Tuning a nanobody against a Paenibacillus thioredoxin

A tryptophan just ahead of the paired cysteines is the landmark of this site on a thioredoxin family protein from Paenibacillus yanchengensis. Around it lie hydrophobic side chains, several acidic ones and a stretch of loop. The structures and binding effects described here are presumably reasonable estimates from modelling, and none was measured.

Target: MSVVVLTESNFYSTIGTGVALVDFWAPWCGPCLIQLDVTEELDTEMGDDVVFGKVNIDEELDFVIELGVNAIPTIIIFKNGQPVDTMSGILSKAVLKQKLDSYL

Starting nanobody: EVQLVESGGGLVQPGGSLRLSCAASGGTIRDFILGWFRQAPGKEREFVAAISGAAGKTAYADSVKGRFTISADNSKNTAYLQMNSLKPEDTAVYYCAKWGDRGWGDWGQGTLVTVSS

Co-folded model of the target and the binder:
Amino acid sequence: MSVVVLTESNFYSTIGTGVALVDFWAPWCGPCLIQLDVTEELDTEMGDDVVFGKVNIDEELDFVIELGVNAIPTIIIFKNGQPVDTMSGILSKAVLKQKLDSYL
Amino acid sequence: EVQLVESGGGLVQPGGSLRLSCAASGGTIRDFILGWFRQAPGKEREFVAAISGAAGKTAYADSVKGRFTISADNSKNTAYLQMNSLKPEDTAVYYCAKWGDRGWGDWGQGTLVTVSS
């Protein structure tokens, strides 16, 4: 598995350095499944430079609410543990790759 | 589209308890995240508690932790908010909602809780 399954327990240690993209999703969210496919493709292409993670909001409900996520799909890009971009809705691979490149 | 109907509100003295109900139709509460919010006069609607029907995970606002408990009864397609140790600050109209693809929606009409001597 290339995209990291993130929970409250491994979140900050995983995204704490470098550039990370986190995909917030739920099994009942159809658009989220489309966005997850894009995230998996990006990990294949950029996984040496960017950490890719996913958070299942059903499993991490308290943590997700504490983070301020109020819609899904949501992607948050972190740089050195700090959120630098928060995007809701489906985003293309090209858009996300350009954004990730700008933070590297 | 899910329809949510709140009930169980009323007048209660400080230190008392109430249990609110959120009955769902048009969808199965096991299949989505359900939340309780409240709105006091002149204030914005604020988050109170949430439950994931599938995972059984819960979340609470700091102001209610240890006093309120959210639960669900899948056989009745109903979520509950057990409110203990009530304070005047808990006075508000309480709403339930479903977390959908675009955030919280499918709001109920609300049930009034008044905590007063």
């Amino acid at each position: 598995m290339s995209v990291v399954v993130l929970t409250e327990s491994n979140f900050y240690s995983t995204i704490g350095t470098g550039v990370a993209l986190v995909d917030f999703w739920a099994p009942w969210c159809g658009p989220c499944l489309i966005q997850l496919d894009v995230t998996e493709e990006l990990d294949t292409e950029m996984g040496d430079d960017v950490v890719f993670g996913k958070v299942n909001i059903d499993e991490e409900l308290d943590f997700v609410i504490e983070l301020g996520v109020n819609a899904i799909p949501t992607i948050i890009i972190f740089k050195n543990g700090q959120p630098v971009d928060t995007m809701s809705g489906i985003l293309s691979k090209a858009v996300l790759k350009q954004k990730l490149d700008s933070y590297l | 589209e899910v329809q949510l109907v709140e009930s169980g509100g009323g007048l209660v003295q400080p230190g008392g308890s109430l249990r609110l109900s959120c009955a769902a139709s048009g969808g199965t509460i096991r299949d989505f995240i359900l939340g309780w919010f409240r709105q006091a006069p002149g204030k914005e609607r604020e988050f109170v508690a949430a439950i994931s029907g599938a995972a059984g995970k819960t979340a609470y606002a700091d102001s209610v932790k240890g006093r309120f408990t959210i639960s669900a009864d899948n056989s009745k397609n109903t979520a509950y908010l057990q409110m203990n140790s009530l304070k005047p600050e808990d006075t508000a109209v309480y709403y339930c909602a479903k977390w959908g693809d675009r955030g919280w929606g499918d709001w109920g009409q609300g049930t009034l809780v008044t905590v007063s001597s």

Numbering is sequential along each chain and follows no antibody scheme. Every swap was in the binder, and each variant was compared with the baseline, the best design up to that point.

At the start, the binder's CDR1 put Ile33 against target Trp28, Ile57 and Leu61, while framework Phe47 met target Ile65. In CDR2, Ser52 hydrogen-bonded to target Asp58, Ala55 rested on that same residue, Lys57 lay along target Glu59, and Ala59 touched target Leu61 and Asp62. In CDR3, Trp99 covered target Ile57, Leu61, Val69, Asn70 and Ala71, and Asp101 sat on target Pro31.

The first variant, A59R+D101E+G103P, had much weaker predicted binding. The complex could not be modelled reliably, so the new contacts were unknown. Arginine may have been too long for the space binder Ala59 occupied beside target Leu61 and Asp62, or proline may have constrained CDR3, but the swaps could not be separated.

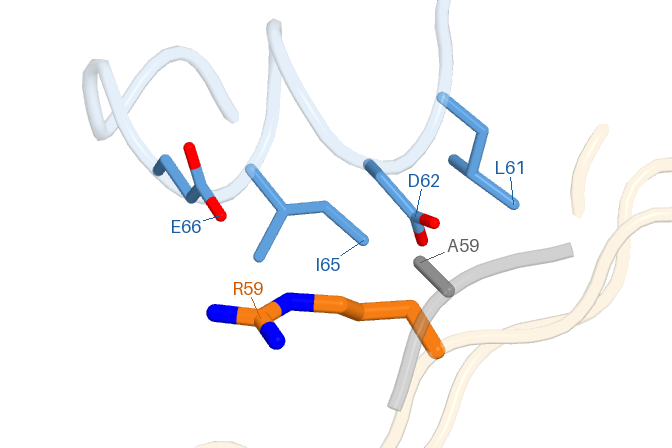
A59R near target Leu61, Asp62, Ile65 and Glu66, with the old side chain gray, the new one orange and target residues blue. Each close-up shows one of several predicted models, with close polar atoms joined by dashes; some don't hold up in repeat predictions, and the text doesn't count them.

S52N+W99L was expected to reduce affinity sharply. It altered both the binder serine that bonded to target Asp58 and the tryptophan spanning the hydrophobic patch. With no trustworthy placement of the nanobody, either change could have been responsible.

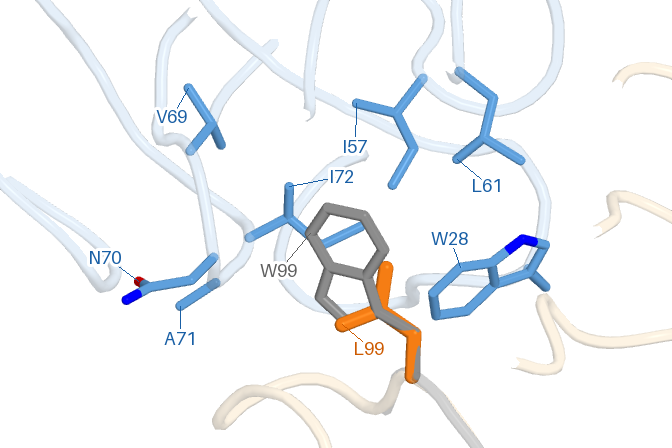
W99L laid onto the baseline pose, near target Ile57, Leu61, Val69 and Asn70.

With A55V+A59P+W99E, predicted binding was far weaker and the docking was uncertain. Glutamate would have brought a charge toward target Ile57, Leu61 and Val69, a plausible liability, though the two CDR2 swaps may also have mattered.

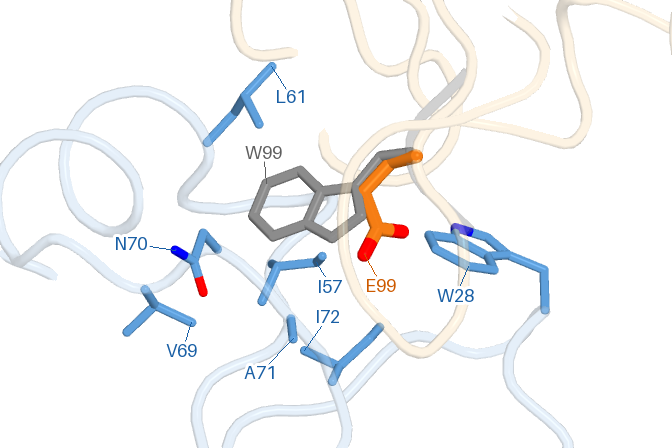
W99E laid onto the baseline pose, near target Ile57, Leu61, Val69 and Ala71.

A54Y+W99N weakened predicted binding. Binder Tyr54 reached target Pro27, Trp28 and Asp58, where alanine had only grazed Asp58. Binder Asn99 hydrogen-bonded to the backbone of target Asn70 but gave up the tryptophan's hydrophobic contacts. Binder Lys57 also gained a salt bridge to target Glu59, yet these additions evidently did not compensate.

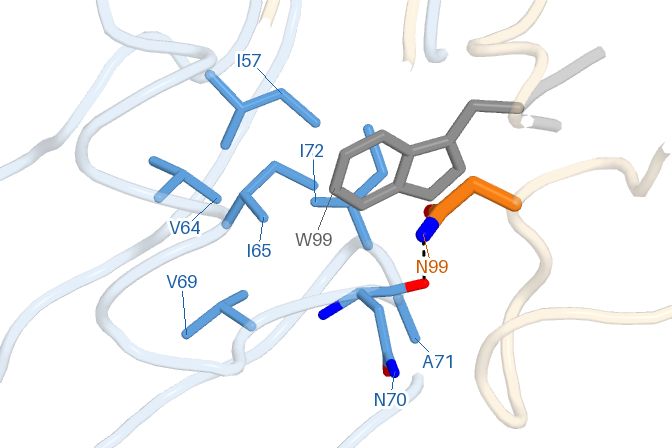
W99N with target Ile57, Val69, Asn70 and Ala71.

G103F on its own was expected to reduce affinity. The CDR3 glycine had only brushed target Asn70 and Ala71. Phenylalanine settled against Ala71, and binder Arg102 gained a backbone hydrogen bond with target Ile72, but binder Trp99 lost touch with target Leu61. The ring may have shifted the loop at the expense of its existing fit.

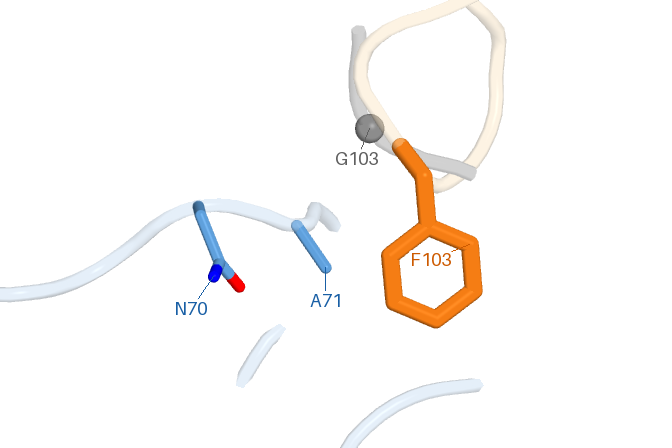
G103F beside target Asn70 and Ala71.

For I33V+S52N+A59L, predicted binding was much weaker, and no dependable complex emerged. All three binder positions had contacted the target around Asp58 and Leu61. S52N had now appeared in two such variants, which cast suspicion on it without isolating it.

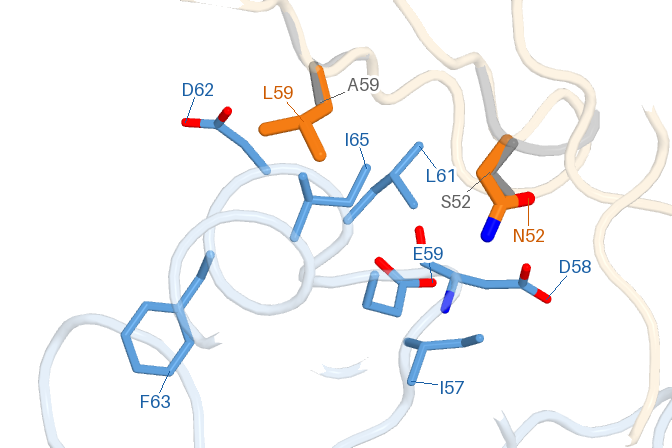
A59L and S52N laid onto the baseline pose, near target Asp58, Leu61 and Asp62.

D101Y+R102Y was expected to enhance affinity, and it became the baseline. Binder Tyr101 kept the aspartate's contact with target Pro31 and extended it to Pro73. Aromatic rings pack well against prolines, which offer a carboxylate little. Binder Tyr102 only skimmed target Ala71 and Ile72, as arginine had, so position 101 looked the likelier contributor, although neither swap was tried alone.

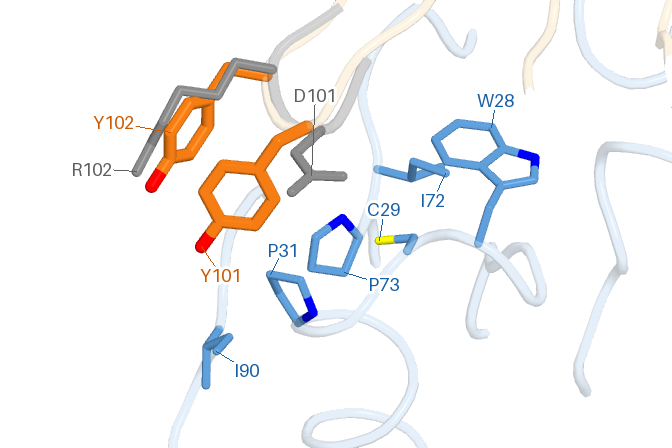
D101Y and R102Y with target Trp28, Pro31, Ile72 and Pro73.

F32L+G100A+Y102V gave weaker predicted binding. Binder positions 32 and 100 lost their faint contacts with target Trp28, while Val102 stayed as peripheral as the tyrosine. Such small differences explained little, and an effect on loop shape was possible.

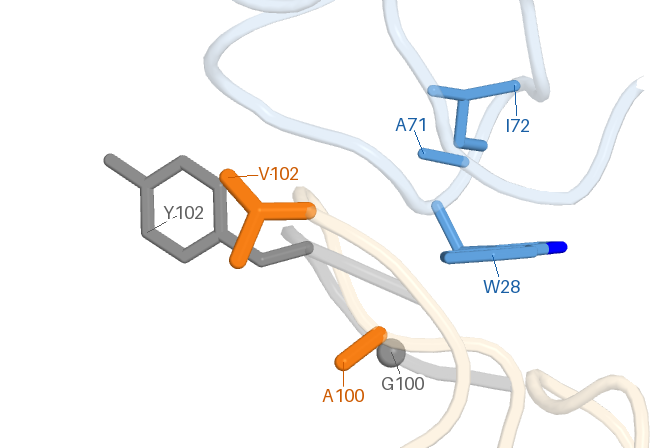
Y102V and G100A near target Trp28, Ala71 and Ile72.

Next came W99L alone, which strengthened predicted binding and was carried forward. Binder Trp99 had covered target Ile57, Leu61, Val64, Val69, Asn70 and Ala71 and bonded to the Asn70 backbone, whereas leucine met only Asn70. Elsewhere, however, binder Lys57 gained a salt bridge and a hydrogen bond to the side chain and backbone of target Glu59, respectively, and binder Ala59 reached target Ile65.

Perhaps the smaller residue let CDR2 seat more closely. Size alone seemed insufficient, since the variants with polar asparagine or glutamate here had lost ground, albeit alongside other swaps. The result also pointed toward S52N as the problem in S52N+W99L, though that baseline had been different.

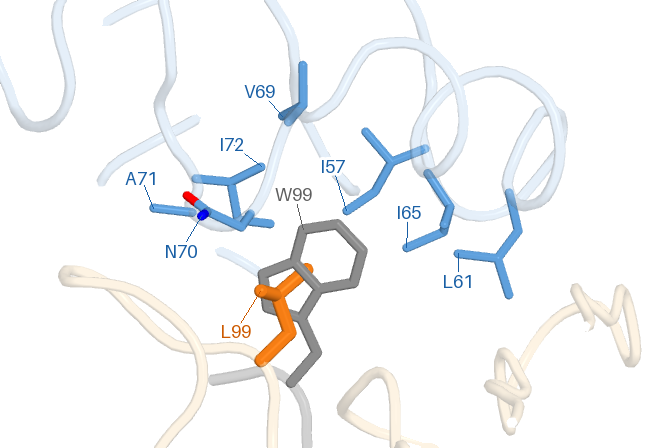
W99L with target Ile57, Leu61, Val69, Asn70 and Ala71.

F32N+I33V+A55L made predicted binding stronger again and became the new baseline. Binder Asn32 remained marginal beside target Trp28. Binder Val33 kept target Leu61 but let go of Trp28 and Ile57, while binder Leu55 covered target Glu59 as well as Asp58. Meanwhile binder Asp31 came against target Trp28, binder Leu99 reached target Ala71, and binder Gly100 formed a backbone-to-backbone hydrogen bond with target Ile72. The interface appeared to have resettled as a whole, and no single swap could take the credit.

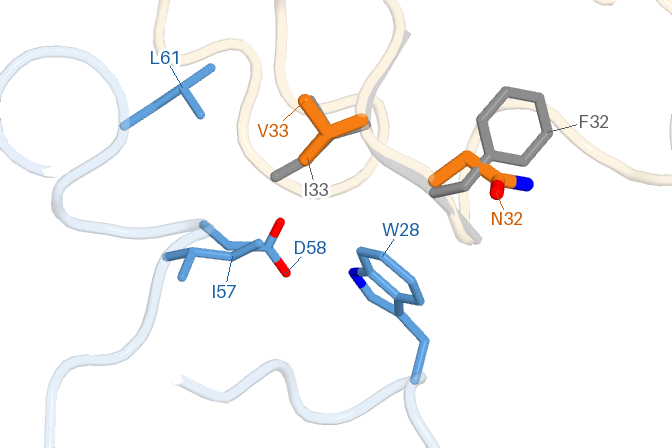
I33V and F32N near target Trp28, Ile57, Asp58 and Leu61.

K57V+G100M was expected to reduce affinity greatly. Binder Val57, short and uncharged, lost the salt bridge and hydrogen bond to target Glu59. Binder Met100 lost the backbone bond with target Ile72, and binder Leu99 slipped off target Ala71. Polar anchors in two loops had gone at once.

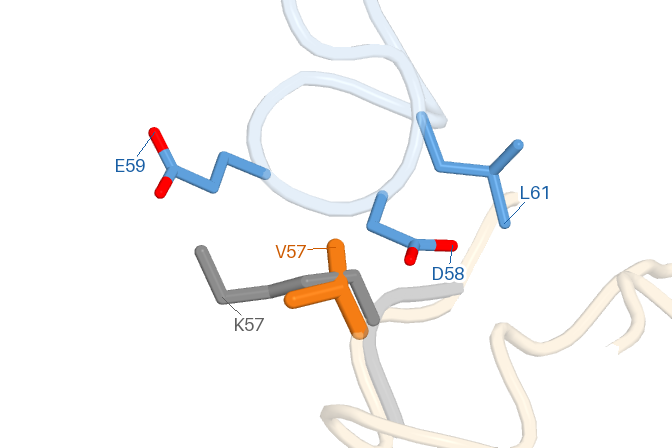
K57V beside target Asp58, Glu59 and Leu61.

Predicted binding was far weaker for A50W+Y101F+Y102V, which yielded no credible binding mode. Binder Ala50 had been just within reach of target Leu61, so tryptophan might have crowded the interface. Removing the binder's Tyr101 hydroxyl near target Pro31, or its Tyr102 ring, could also have contributed.

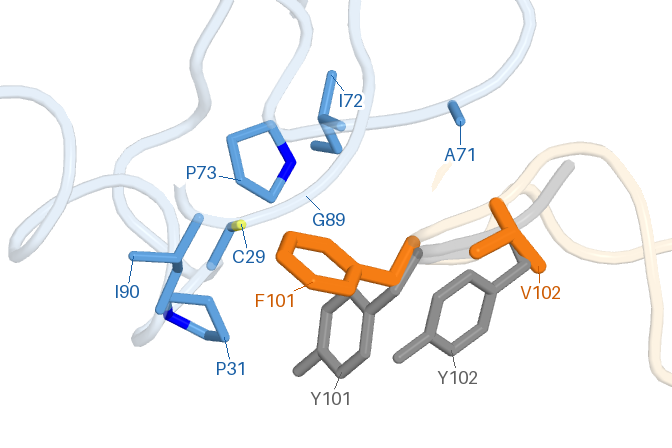
Y101F and Y102V laid onto the baseline pose, near target Pro31, Ala71, Ile72 and Pro73.

The more conservative K57R+G100S led to weaker predicted binding. Binder Arg57 reproduced all of the lysine's interactions with target Glu59, but binder Ser100 lost the backbone bond with target Ile72. That implicated position 100, where glycine may permit a close approach or backbone shape that a side chain hinders.

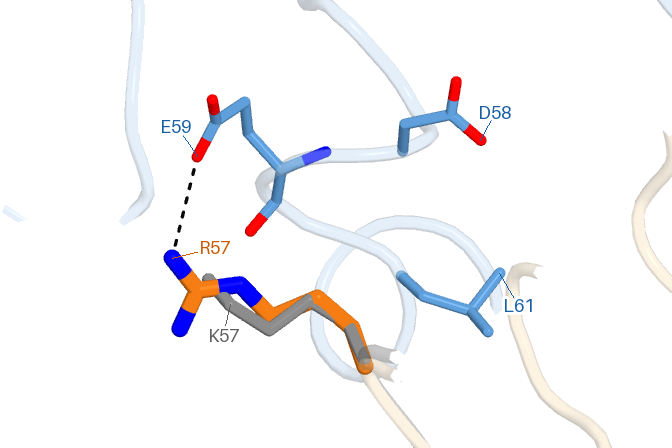
K57R beside target Asp58, Glu59 and Leu61.

G100S+Y101R was expected to reduce affinity. The binder's backbone bond to target Ile72 again disappeared with serine at 100. Binder Arg101 only glanced off target Pro31, where the tyrosine ring had rested firmly, and either loss could have mattered.

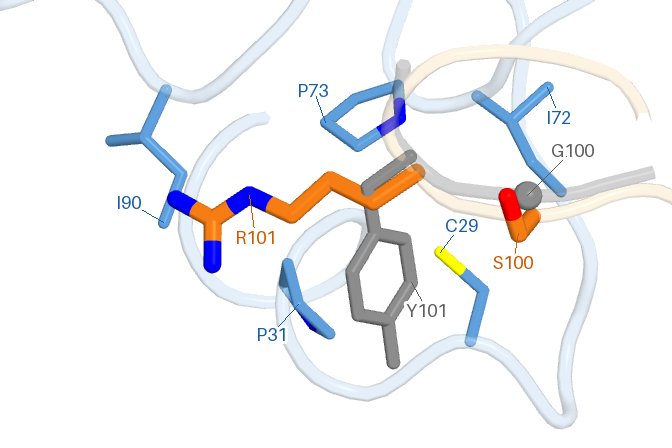
Y101R and G100S near target Pro31, Ile72 and Pro73.

D31Q+A59E weakened predicted binding drastically and left the nanobody's position unresolved. Binder Asp31 had lain against target Trp28, and binder Ala59 against target Leu61, Asp62 and Ile65. Glutamate would have added bulk and negative charge near target Asp62 and Glu66, though the glutamine's part was unknown.

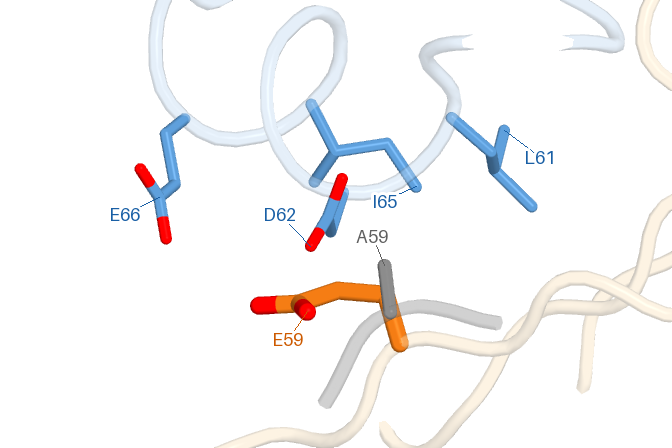
A59E near target Leu61, Asp62, Ile65 and Glu66.

With A59Q alone, predicted binding was much weaker. Binder Gln59 made new hydrogen bonds to target Glu66 and the Asp62 backbone, but it lost alanine's contact with target Leu61, and binder Lys57 lost its bond to the target's Glu59 backbone. The longer side chain probably propped CDR2 away from its seat, which would fit the poor results of every other variant that replaced this alanine.

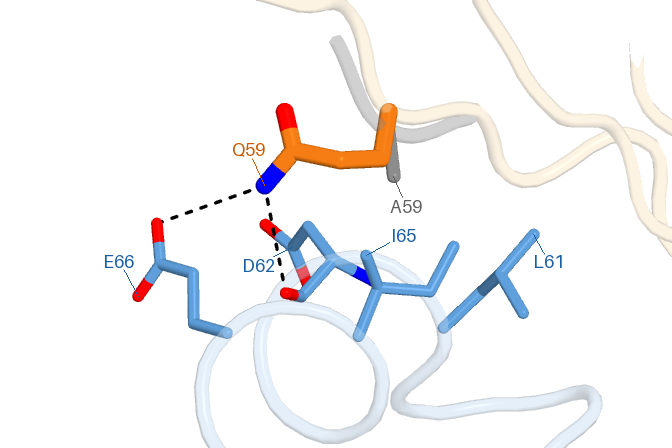
A59Q with target Leu61, Asp62, Ile65 and Glu66.

S52Y was expected to reduce affinity severely, and the complex could no longer be placed with confidence. Binder Ser52 had held its small hydroxyl against target Asp58. Tyrosine carries its hydroxyl much farther out, so it probably neither fitted nor preserved that bond. Both asparagine variants were consistent with a tight space here.

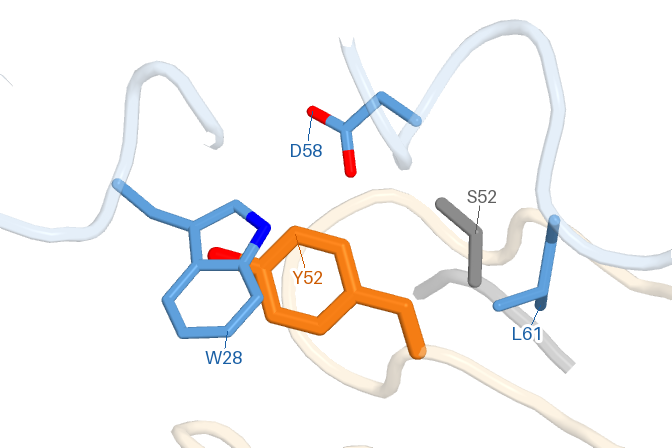
S52Y near target Trp28, Asp58 and Leu61.

V33I+G103L+W104H produced far weaker predicted binding, with no reliable structure to inspect. Binder Val33 had touched target Leu61, and binder Trp104 had leaned on target Asn70. Isoleucine at 33 had been tolerated in earlier baselines, so the CDR3 swaps seemed likelier causes, particularly as G103F had already been unfavorable.

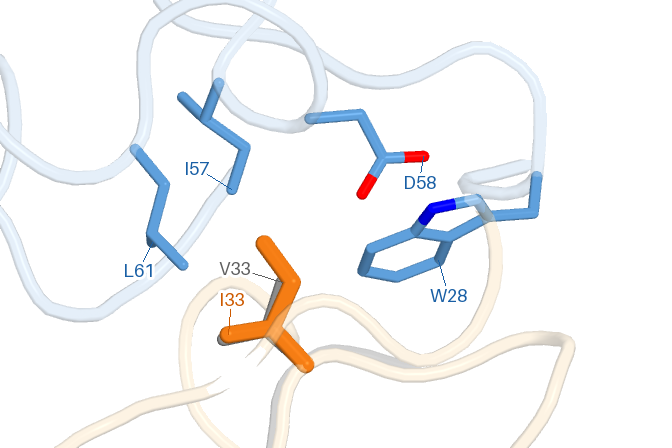
V33I near target Trp28, Ile57, Asp58 and Leu61.

The best design overall combined D101Y+R102Y, W99L and F32N+I33V+A55L. Its predicted binding was far stronger than that of the starting nanobody, and its interface was modelled with confidence.

Final nanobody: EVQLVESGGGLVQPGGSLRLSCAASGGTIRDNVLGWFRQAPGKEREFVAAISGALGKTAYADSVKGRFTISADNSKNTAYLQMNSLKPEDTAVYYCAKLGYYGWGDWGQGTLVTVSS

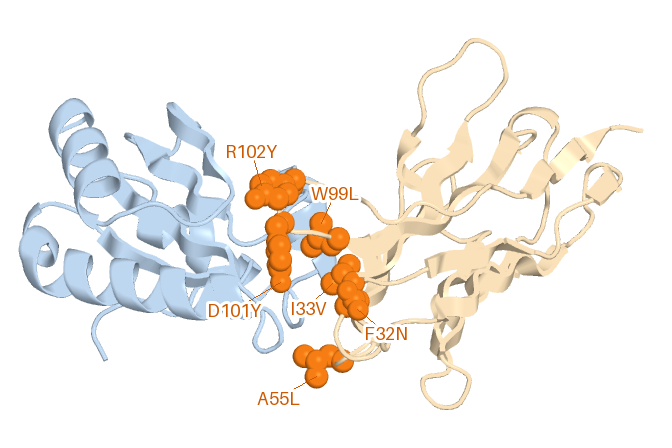
The final complex, with the target pale blue, the binder pale orange and side chains that differ from the start as orange spheres.

Along the target's stretch from Asp58 to Ile65, the predictions favored a close-fitting CDR2. That meant a small serine at binder position 52 to bond with target Asp58, a positive side chain at 57 to pair with target Glu59, and alanine at 59 against target Leu61, Asp62 and Ile65. Binder Val33, Phe47 and Leu55 supplied the surrounding nonpolar contact, and binder Asp31 met target Trp28.

In CDR3, they favored leucine over tryptophan at 99, against target Asn70, Ala71 and Ile72, with binder Trp104 also on Asn70. They preferred glycine at 100 for the backbone bond to target Ile72, and tyrosine at 101 over target Pro31. They argued against larger residues at binder positions 52, 59 and 103 and, less directly, against any side chain at 100 or a polar one at 99. Extra contacts at one position repeatedly failed to improve predicted binding when existing contacts were lost in exchange.